# Minibinder substitutions against a transposase helix-turn-helix protein

The target is a transposase putative helix-turn-helix domain-containing protein from Actinomycetes, possibly a single domain of it.

Target sequence: MARYRLLPTAEQAVVLAEHCRHARYVWNLAVEQQQHWQPGRRAPGYNEQSAQLTVLRADYDWLAAGSQTVQQQALRDFAQAMRNFFAGTHRRPTWRKAGVHEGFQQVAVKPHHVQQLNRRFGRVWVPKAGWVRVRLSRPVPDAVKSYRVTRDRAGRWHLAFAHTPEPIARATAPL

Starting minibinder: SLEEYVRKAFEELKEKLGLEDYEIKSIRVNEQLSKDEYYVIVYIVRKDDPSVFKILPLRVRRERQ

Predicted complex (target, then binder):
């Protein structure tokens, strides 16, 4: 996965931090729901939690001011973490602390949302922040579908693209 | 105390959200935004059936004198 340095303005960094806060808050809401699950009852899945998020956003202006896409992706991440836990490959997902592993993911990225400006710089469209400058250590990959924004311990912002590689014949055979 | 302000905020929301039959079971701080403002997560249960619960997000501000 290609990783790039993201270069927000001060105003854009506030928006990025708010996206991180909302992703963490929604994740922690899901953790609390799972933690209070009653024996013999099924814990809510993504569809139920996403519907609850829609209702919460209608009731709370401070949630609605953020990106629904970013908030829904936090629930998809939680659903995947729960699947991994039930599969026995991972521990149960836990509460996320502020300032630790801050990040968010944007999905359904369109081709025009990621642009190369010159050999050294590009830009990516981020909800509520607009065009955020990217330092290109390598060309932007083709067919970008999603990206993840993270903040490191030094307070620097990073961008990682998920791209769709060309289909190739698999070495693995069917049965 | 923060618990006092959380309970006050919940009392103000009960009628609006139809939660009169619920009571607070626990409060957890998600983040302190400033010296006066918190994001909290509140676990509430029905008084007559604690197996029926909701998880509420609240943003709570302390009053200043």
């Amino acid at each position: 996965m290609a990783r790039y340095r993201l270069l927000p303005t001060a105003e854009q960094a506030v928006v990025l931090a708010e996206h991180c806060r909302h992703a963490r808050y929604v994740w922690n809401l899901a953790v609390e729901q799972q933690q209070h699950w009653q024996p013999g009852r099924r814990a809510p899945g993504y569809n139920e939690q996403s519907a609850q998020l829609t209702v919460l956003r209608a009731d709370y202006d401070w949630l609605a001011a953020g990106s629904q896409t970013v908030q829904q992706q936090a629930l998809r991440d939680f659903a995947q973490a729960m699947r991994n836990f039930f599969a026995g490959t991972h521990r149960r997902p836990t509460w996320r602390k502020a300032g630790v592993h801050e990040g968010f993911q944007q999905v359904a990225v369109k081709p025009h949302h990621v642009q190369q400006l010159n050999r050294r710089f590009g830009r990516v469209w981020v909800p509520k922040a607009g065009w955020v400058r990217v330092r290109l250590s390598r060309p932007v990959p083709d067919a970008v579908k999603s990206y993840r924004v993270t903040r490191d311990r030094a307070g620097r912002w990073h961008l990682a693209f998920a791209h769709t590689p060309e289909p190739i014949a698999r070495a693995t055979a069917p049965l | 105390s923060l618990e006092e302000y959380v309970r006050k905020a919940f009392e103000e929301l009960k009628e609006k959200l139809g939660l009169e039959d619920y009571e607070i079971k626990s409060i957890r701080v998600n983040e302190q935004l400033s010296k006066d403002e918190y994001y909290v997560i509140v676990y509430i249960v029905r008084k007559d059936d604690p197996s029926v619960f909701k998880i509420l997000p609240l943003r709570v501000r302390r009053e200043r004198q």

All structures and outcomes here are computed predictions, with no laboratory measurement behind them.

## 1. N to W at position 30

Binder N30, on strand 1, rests against target Y25 and W95 and hydrogen-bonds to target N28. Tryptophan leaves a much weaker predicted binder, with no reliable placement on the target. The large ring probably fits poorly where a small amide made a polar contact. The starting sequence remains the working design.

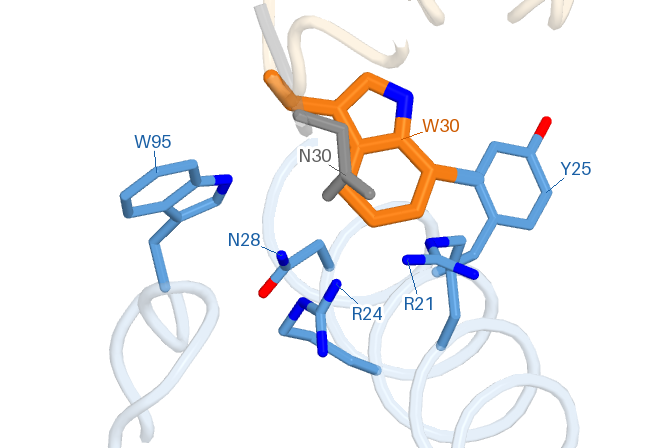
N to W at position 30 near target Y25, N28 and W95, with the old side chain gray, the new one orange and target residues blue. Each close-up shows one of several predicted models, with close polar atoms joined by dashes; the text counts only contacts that most of the models share.

## 2. P to K at position 57

Binder P57, on strand 3, nestles among target Y25, L29, L56, Y60 and W62, and its backbone hydrogen-bonds to Y60. With lysine, predicted recognition of the target is far poorer. No dependable complex emerges, plausibly because this largely nonpolar pocket accommodates a long, charged chain badly. The candidate is dropped.

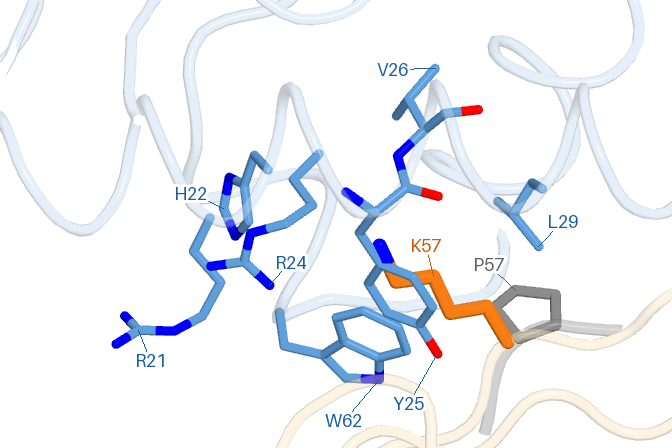
P to K at position 57, overlaid on the working design's pose, near target Y25, L29 and W62.

## 3. R to F at position 28

On strand 1, binder R28 forms a salt bridge with target E32 and lies against target W95. The phenylalanine variant's predicted affinity falls sharply, and its position is uncertain. A phenyl ring could meet the tryptophan but cannot pair with glutamate, which may explain the loss. Arginine stays.

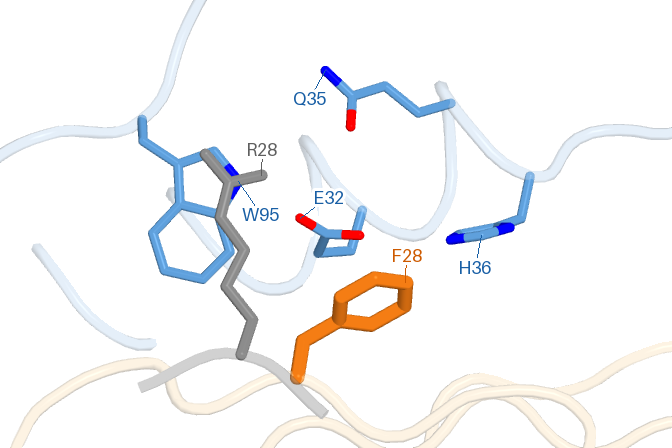
R to F at position 28 near target E32 and W95.

## 4. L to F at position 17, N to I at position 30, Y to L at position 39

Binder L17, on helix 1, touches target D59, while N30 bonds to target N28. Binder Y39, on strand 2, contacts target R21, Y25 and W62. According to the prediction, these substitutions make the binder far worse at holding the target. No trustworthy arrangement is found, and blame cannot be divided, although the amide at 30 is lost again. None is kept.

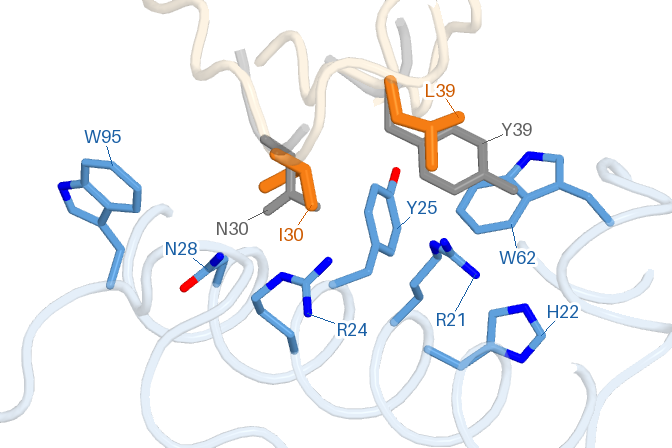
N to I at position 30 and Y to L at position 39 near target R21, Y25, N28 and W62.

## 5. P to D at position 57

Aspartate replaces the binder proline seated among target Y25, L29, L56, Y60 and W62. The binder is now expected to bind much less readily, and its docking is unresolved. Both charges have fared badly here, suggesting that the pocket favors a nonpolar occupant. Proline stays.

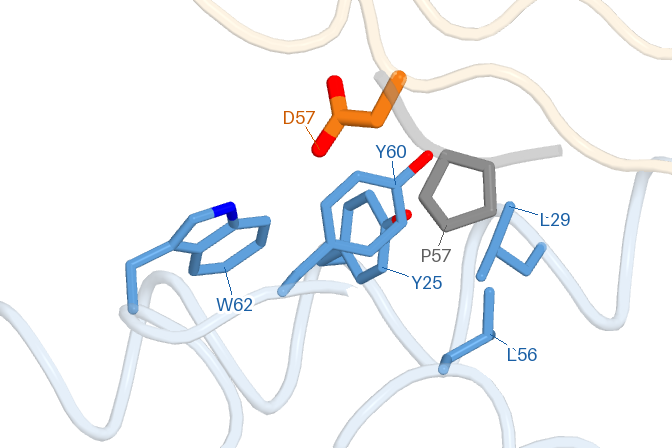
P to D at position 57 near target Y25, L29, L56, Y60 and W62.

## 6. P to W at position 57

Tryptophan takes the same binder proline's place beside target L29 and W62. This leaves a far weaker predicted binder, again without a credible pose. Hydrophobicity alone seems insufficient: proline's compact shape and backbone constraint probably matter too. The working design is unchanged.

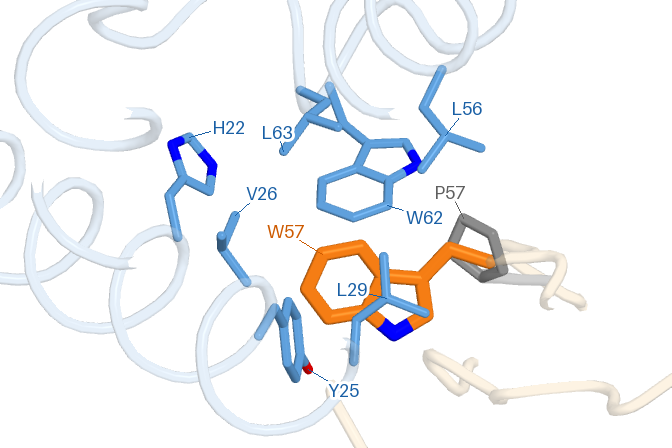
P to W at position 57 near target Y25, L29, L56 and W62.

## 7. L to F at position 13, L to Y at position 33, F to I at position 53

Binder L13 (helix 1) touches target Y60, binder L33 (strand 1) touches target R21, and binder F53 (strand 3) touches target H36. In this variant, modelled recognition is poorer, so it is set aside.

Binder F13 finds no consistent partner, Y33 keeps target R21, and I53 shifts to target Q38. Binder P57 reaches target L63 but loses its backbone bond to Y60. The strand may sit differently, though no single substitution can be blamed.

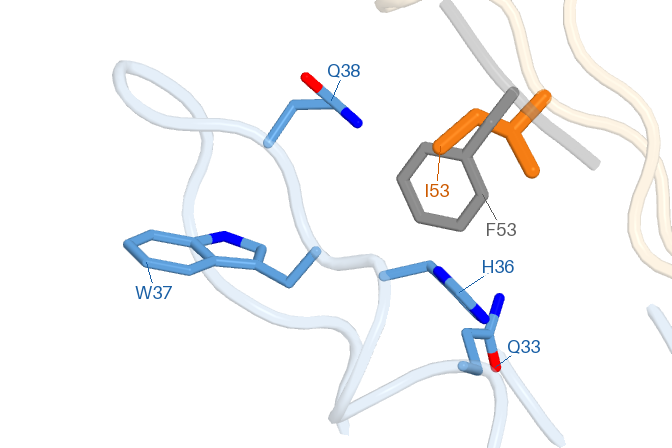
F to I at position 53 near target H36, W37 and Q38.

## 8. Y to H at position 43, I to F at position 55, P to L at position 57

Binder Y43 (strand 2) leans on target H36, binder I55 (strand 3) meets target E32 and Q33, and P57 fills its pocket. The candidate's computed affinity decreases, and it is discarded.

Binder H43 keeps target H36, and F55 extends to target L29 and H36. However, L57 retains only target L29 and W62, without the backbone bond. Binder I41 also loses target E32, and F53 loses H36. Poorer seating in the pocket is a plausible cause, though it is not isolated.

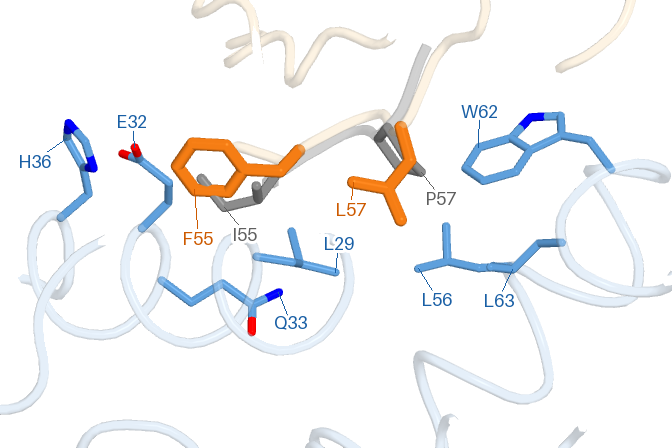
P to L at position 57 and I to F at position 55 near target L29, E32, H36 and W62.

## 9. R to K at position 28, E to D at position 31, I to H at position 41

Binder R28 pairs with target E32. Binder E31 (strand 1) forms salt bridges with target R21 and R24 and touches A98. Binder I41 (strand 2) sits among target Y25, N28, L29, E32 and W95. The model rates this combination worse at holding the target, so it is not adopted.

Binder K28 keeps target W95 but loses the salt bridge. D31 keeps its bridges but loses its nonpolar contacts, while H41 adds a hydrogen bond to target E32. Binder F53 and I55 gain contacts, but P57 loses its backbone bond. Preserving charge may not be enough when reach changes.

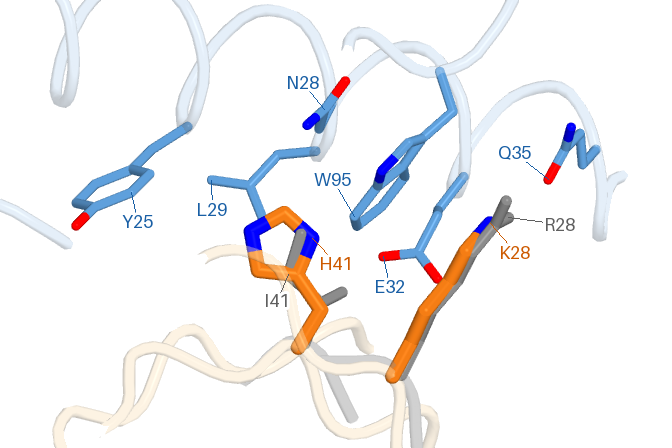
I to H at position 41 and R to K at position 28 near target Y25, E32 and W95.

## 10. K to A at position 16, Y to R at position 39, R to V at position 59

Binder K16 (helix 1) grazes target D59, binder Y39 contacts target R21, Y25 and W62, and binder R59 (strand 3) lies along W62. With these substitutions, the binder is predicted to bind far less readily. They are left behind.

Binder A16 has no stable contact, V59 keeps target W62, and R39 trades target R21 for a salt bridge with E18. Binder E31, L33 and P57 lose target A98, R21 and L29, respectively. The new bridge apparently cannot offset the combined losses.

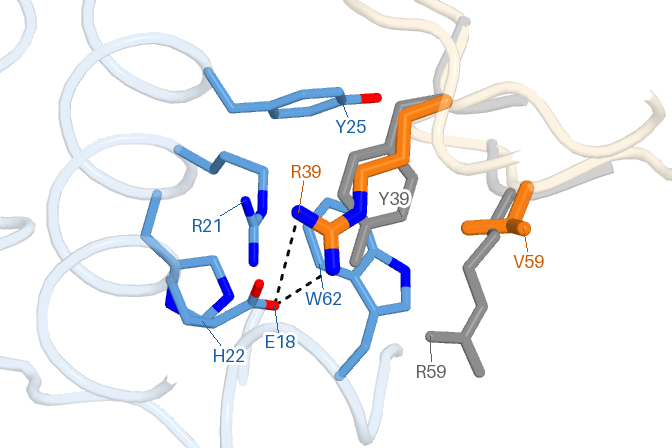
Y to R at position 39 and R to V at position 59 near target E18, R21, Y25 and W62.

## 11. L to R at position 17, Y to M at position 43, P to W at position 57

These binder residues touch target D59, target H36 and the pocket around target W62, respectively. Replacing them leaves a much weaker predicted binder that cannot be placed with confidence, and the candidate is dropped. Tryptophan at 57 did the same alone, so little is learned about the other two substitutions.

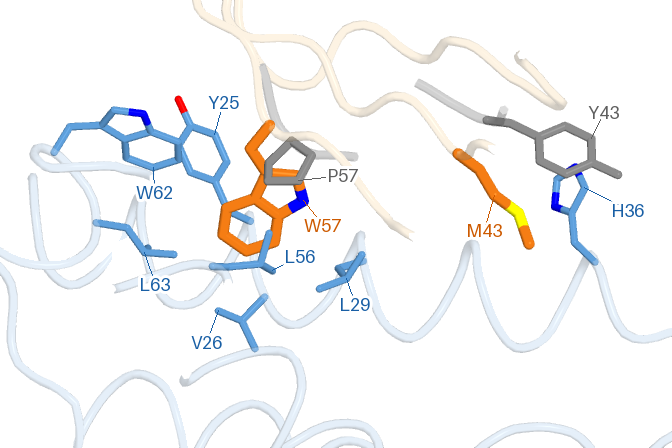
P to W at position 57 and Y to M at position 43 near target L29, H36 and W62.

## 12. L to K at position 17

Binder L17 puts a nonpolar side chain against target D59. In the lysine variant, predicted recognition is far better. Binder K17 forms a salt bridge with D59, and binder F53 adds contact with target Q33. Giving the aspartate a complementary charge probably explains the gain. This becomes the working design.

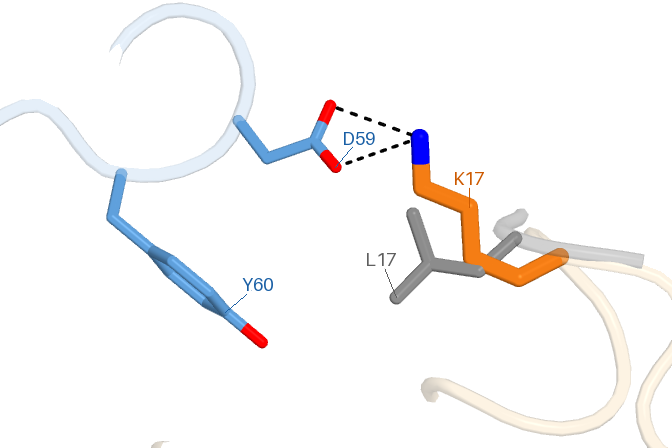
L to K at position 17 near target D59 and Y60.

## 13. N to L at position 30

Leucine, similar in size but nonpolar, replaces the binder asparagine that bonds to target N28 between Y25 and W95. Predicted affinity drops steeply. Binder L30 still touches both rings, but the hydrogen bond is gone. Binder I41 also loses target E32, while L58 gains target Y60. The result suggests that the amide matters beyond filling space, and N30 stays.

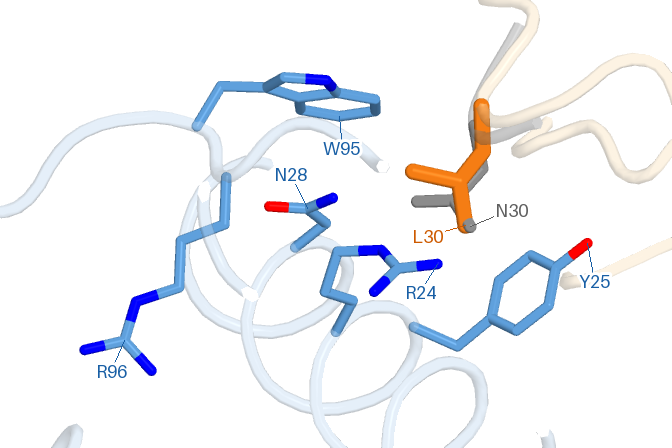
N to L at position 30 near target Y25, N28 and W95.

## 14. V to I at position 6, Y to R at position 43, R to I at position 62

Binder V6 (helix 1) and R62 (a loop) have no persistent target contacts, while binder Y43 touches target H36. According to the prediction, the three substitutions make the binder better at holding the target. Binder R43 still touches H36, and neither isoleucine engages the target. The contacts do not explain the gain, and no substitution can take individual credit. All three join the working design.

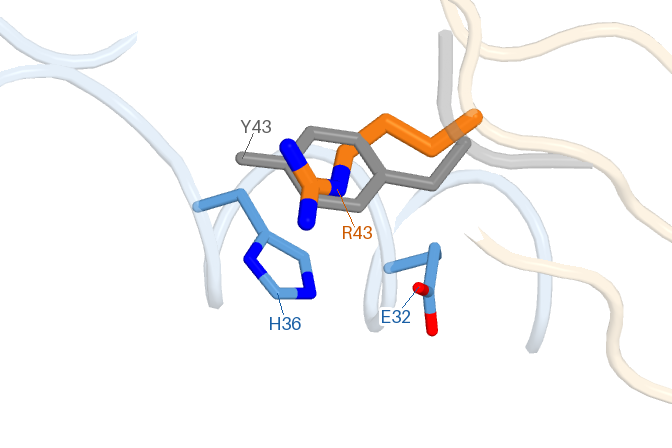
Y to R at position 43 near target E32 and H36.

## 15. L to I at position 13

In the working design, binder L13 only brushes target Y60. With isoleucine, the binder is expected to bind about as before. I13 rests more fully against the ring, suggesting that this peripheral contact contributes little. Leucine is retained.

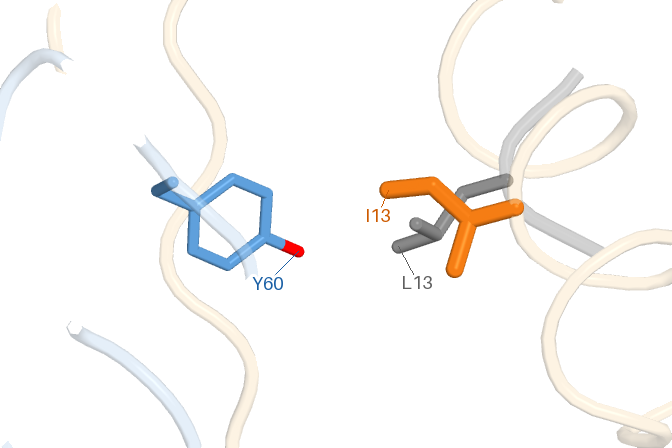
L to I at position 13 near target Y60.

## 16. S to R at position 26, N to Y at position 30, E to D at position 31

On strand 1, binder S26 grazes target E32, N30 bonds to target N28, and E31 pairs with target R21 and R24. The substitutions leave a far weaker predicted binder and are not kept.

New bonds do appear: binder R26 bridges to target E32 and hydrogen-bonds to H36, Y30 bonds to the backbone of target R21 and Y25, and binder Y39 bonds to target E18. D31 keeps its salt bridges but loses its nonpolar contacts. The bond to target N28 disappears again, a likely but unisolated contributor.

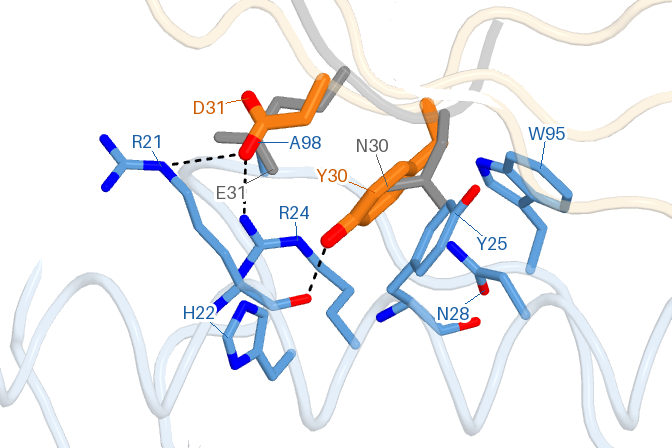
N to Y at position 30 and E to D at position 31 near target R21, R24, Y25 and N28.

## 17. L to F at position 33

Binder L33 lies against target R21. In the phenylalanine variant, computed recognition is poorer. F33 touches the same arginine, so the contacts offer no explanation, though the ring may be too bulky. Leucine stays.

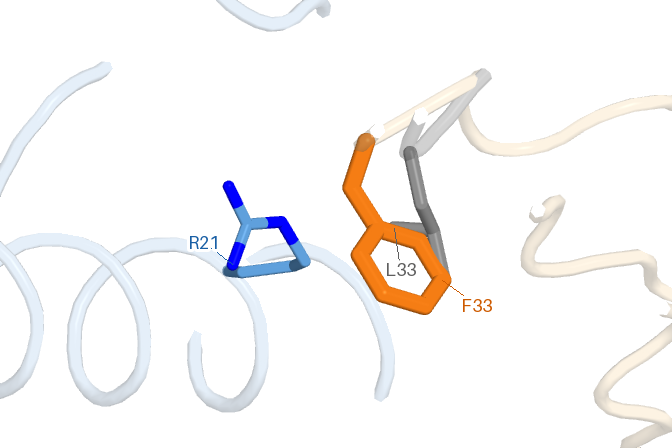
L to F at position 33 near target R21.

## 18. S to I at position 26

Binder S26 makes only marginal contact with target E32. The isoleucine variant's predicted affinity decreases greatly. I26 just reaches target H36, and binder R28 adds nonpolar contact with E32, but binder F53 loses target Q33 and H36. The larger side chain may disturb this end of the sheet. Serine stays.

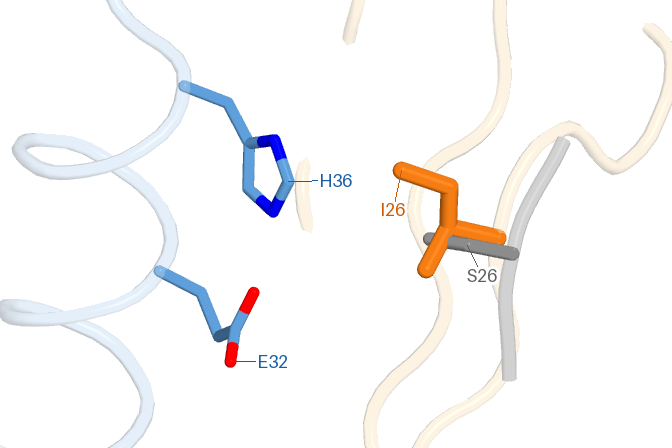
S to I at position 26 near target E32 and H36.

## The resulting design

The best design combines candidates 12 and 14, carrying I6, K17, R43 and I62. It is predicted to bind far better than the start, with a confidently modelled interface.

Final sequence: SLEEYIRKAFEELKEKKGLEDYEIKSIRVNEQLSKDEYYVIVRIVRKDDPSVFKILPLRVRIERQ

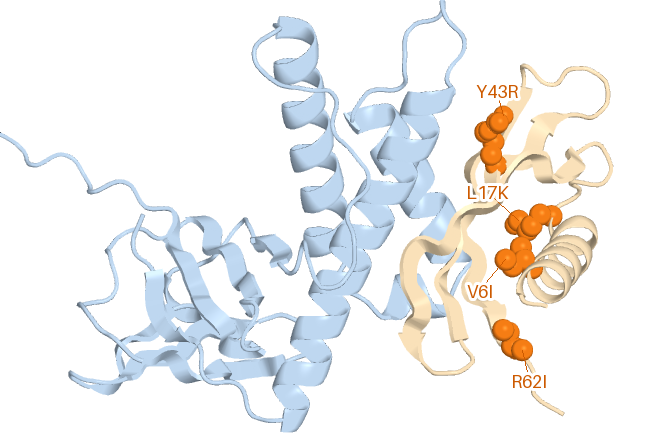
The whole final complex, with the target pale blue, the binder pale orange and side chains that differ from the start as orange spheres.

## What the predictions favor

The modelled interface lays the binder's strands across a mostly helical target surface. Target Y25 is central, hydrogen-bonding to the backbone of binder V40 and L58 and touching binder N30, Y39, I41 and P57. The predictions favor proline at binder position 57 for the nonpolar pocket, and asparagine at 30 to bond with target N28.

They also favor complementary charges with enough reach: binder K17 for target D59, binder R28 for target E32, and binder E31 for target R21 and R24. The evidence for binder E31, aromatic Y39 and nonpolar I41, F53 and I55 comes only from combined substitutions, as does that for R43. Binder position 13 accepts leucine or isoleucine.

The changes to avoid are charge or bulk at binder position 57, nonpolar or aromatic replacements at 30, phenylalanine at 28, rings at 33 and larger side chains at 26. Extra contacts do not reliably improve the prediction when they come at the expense of existing ones.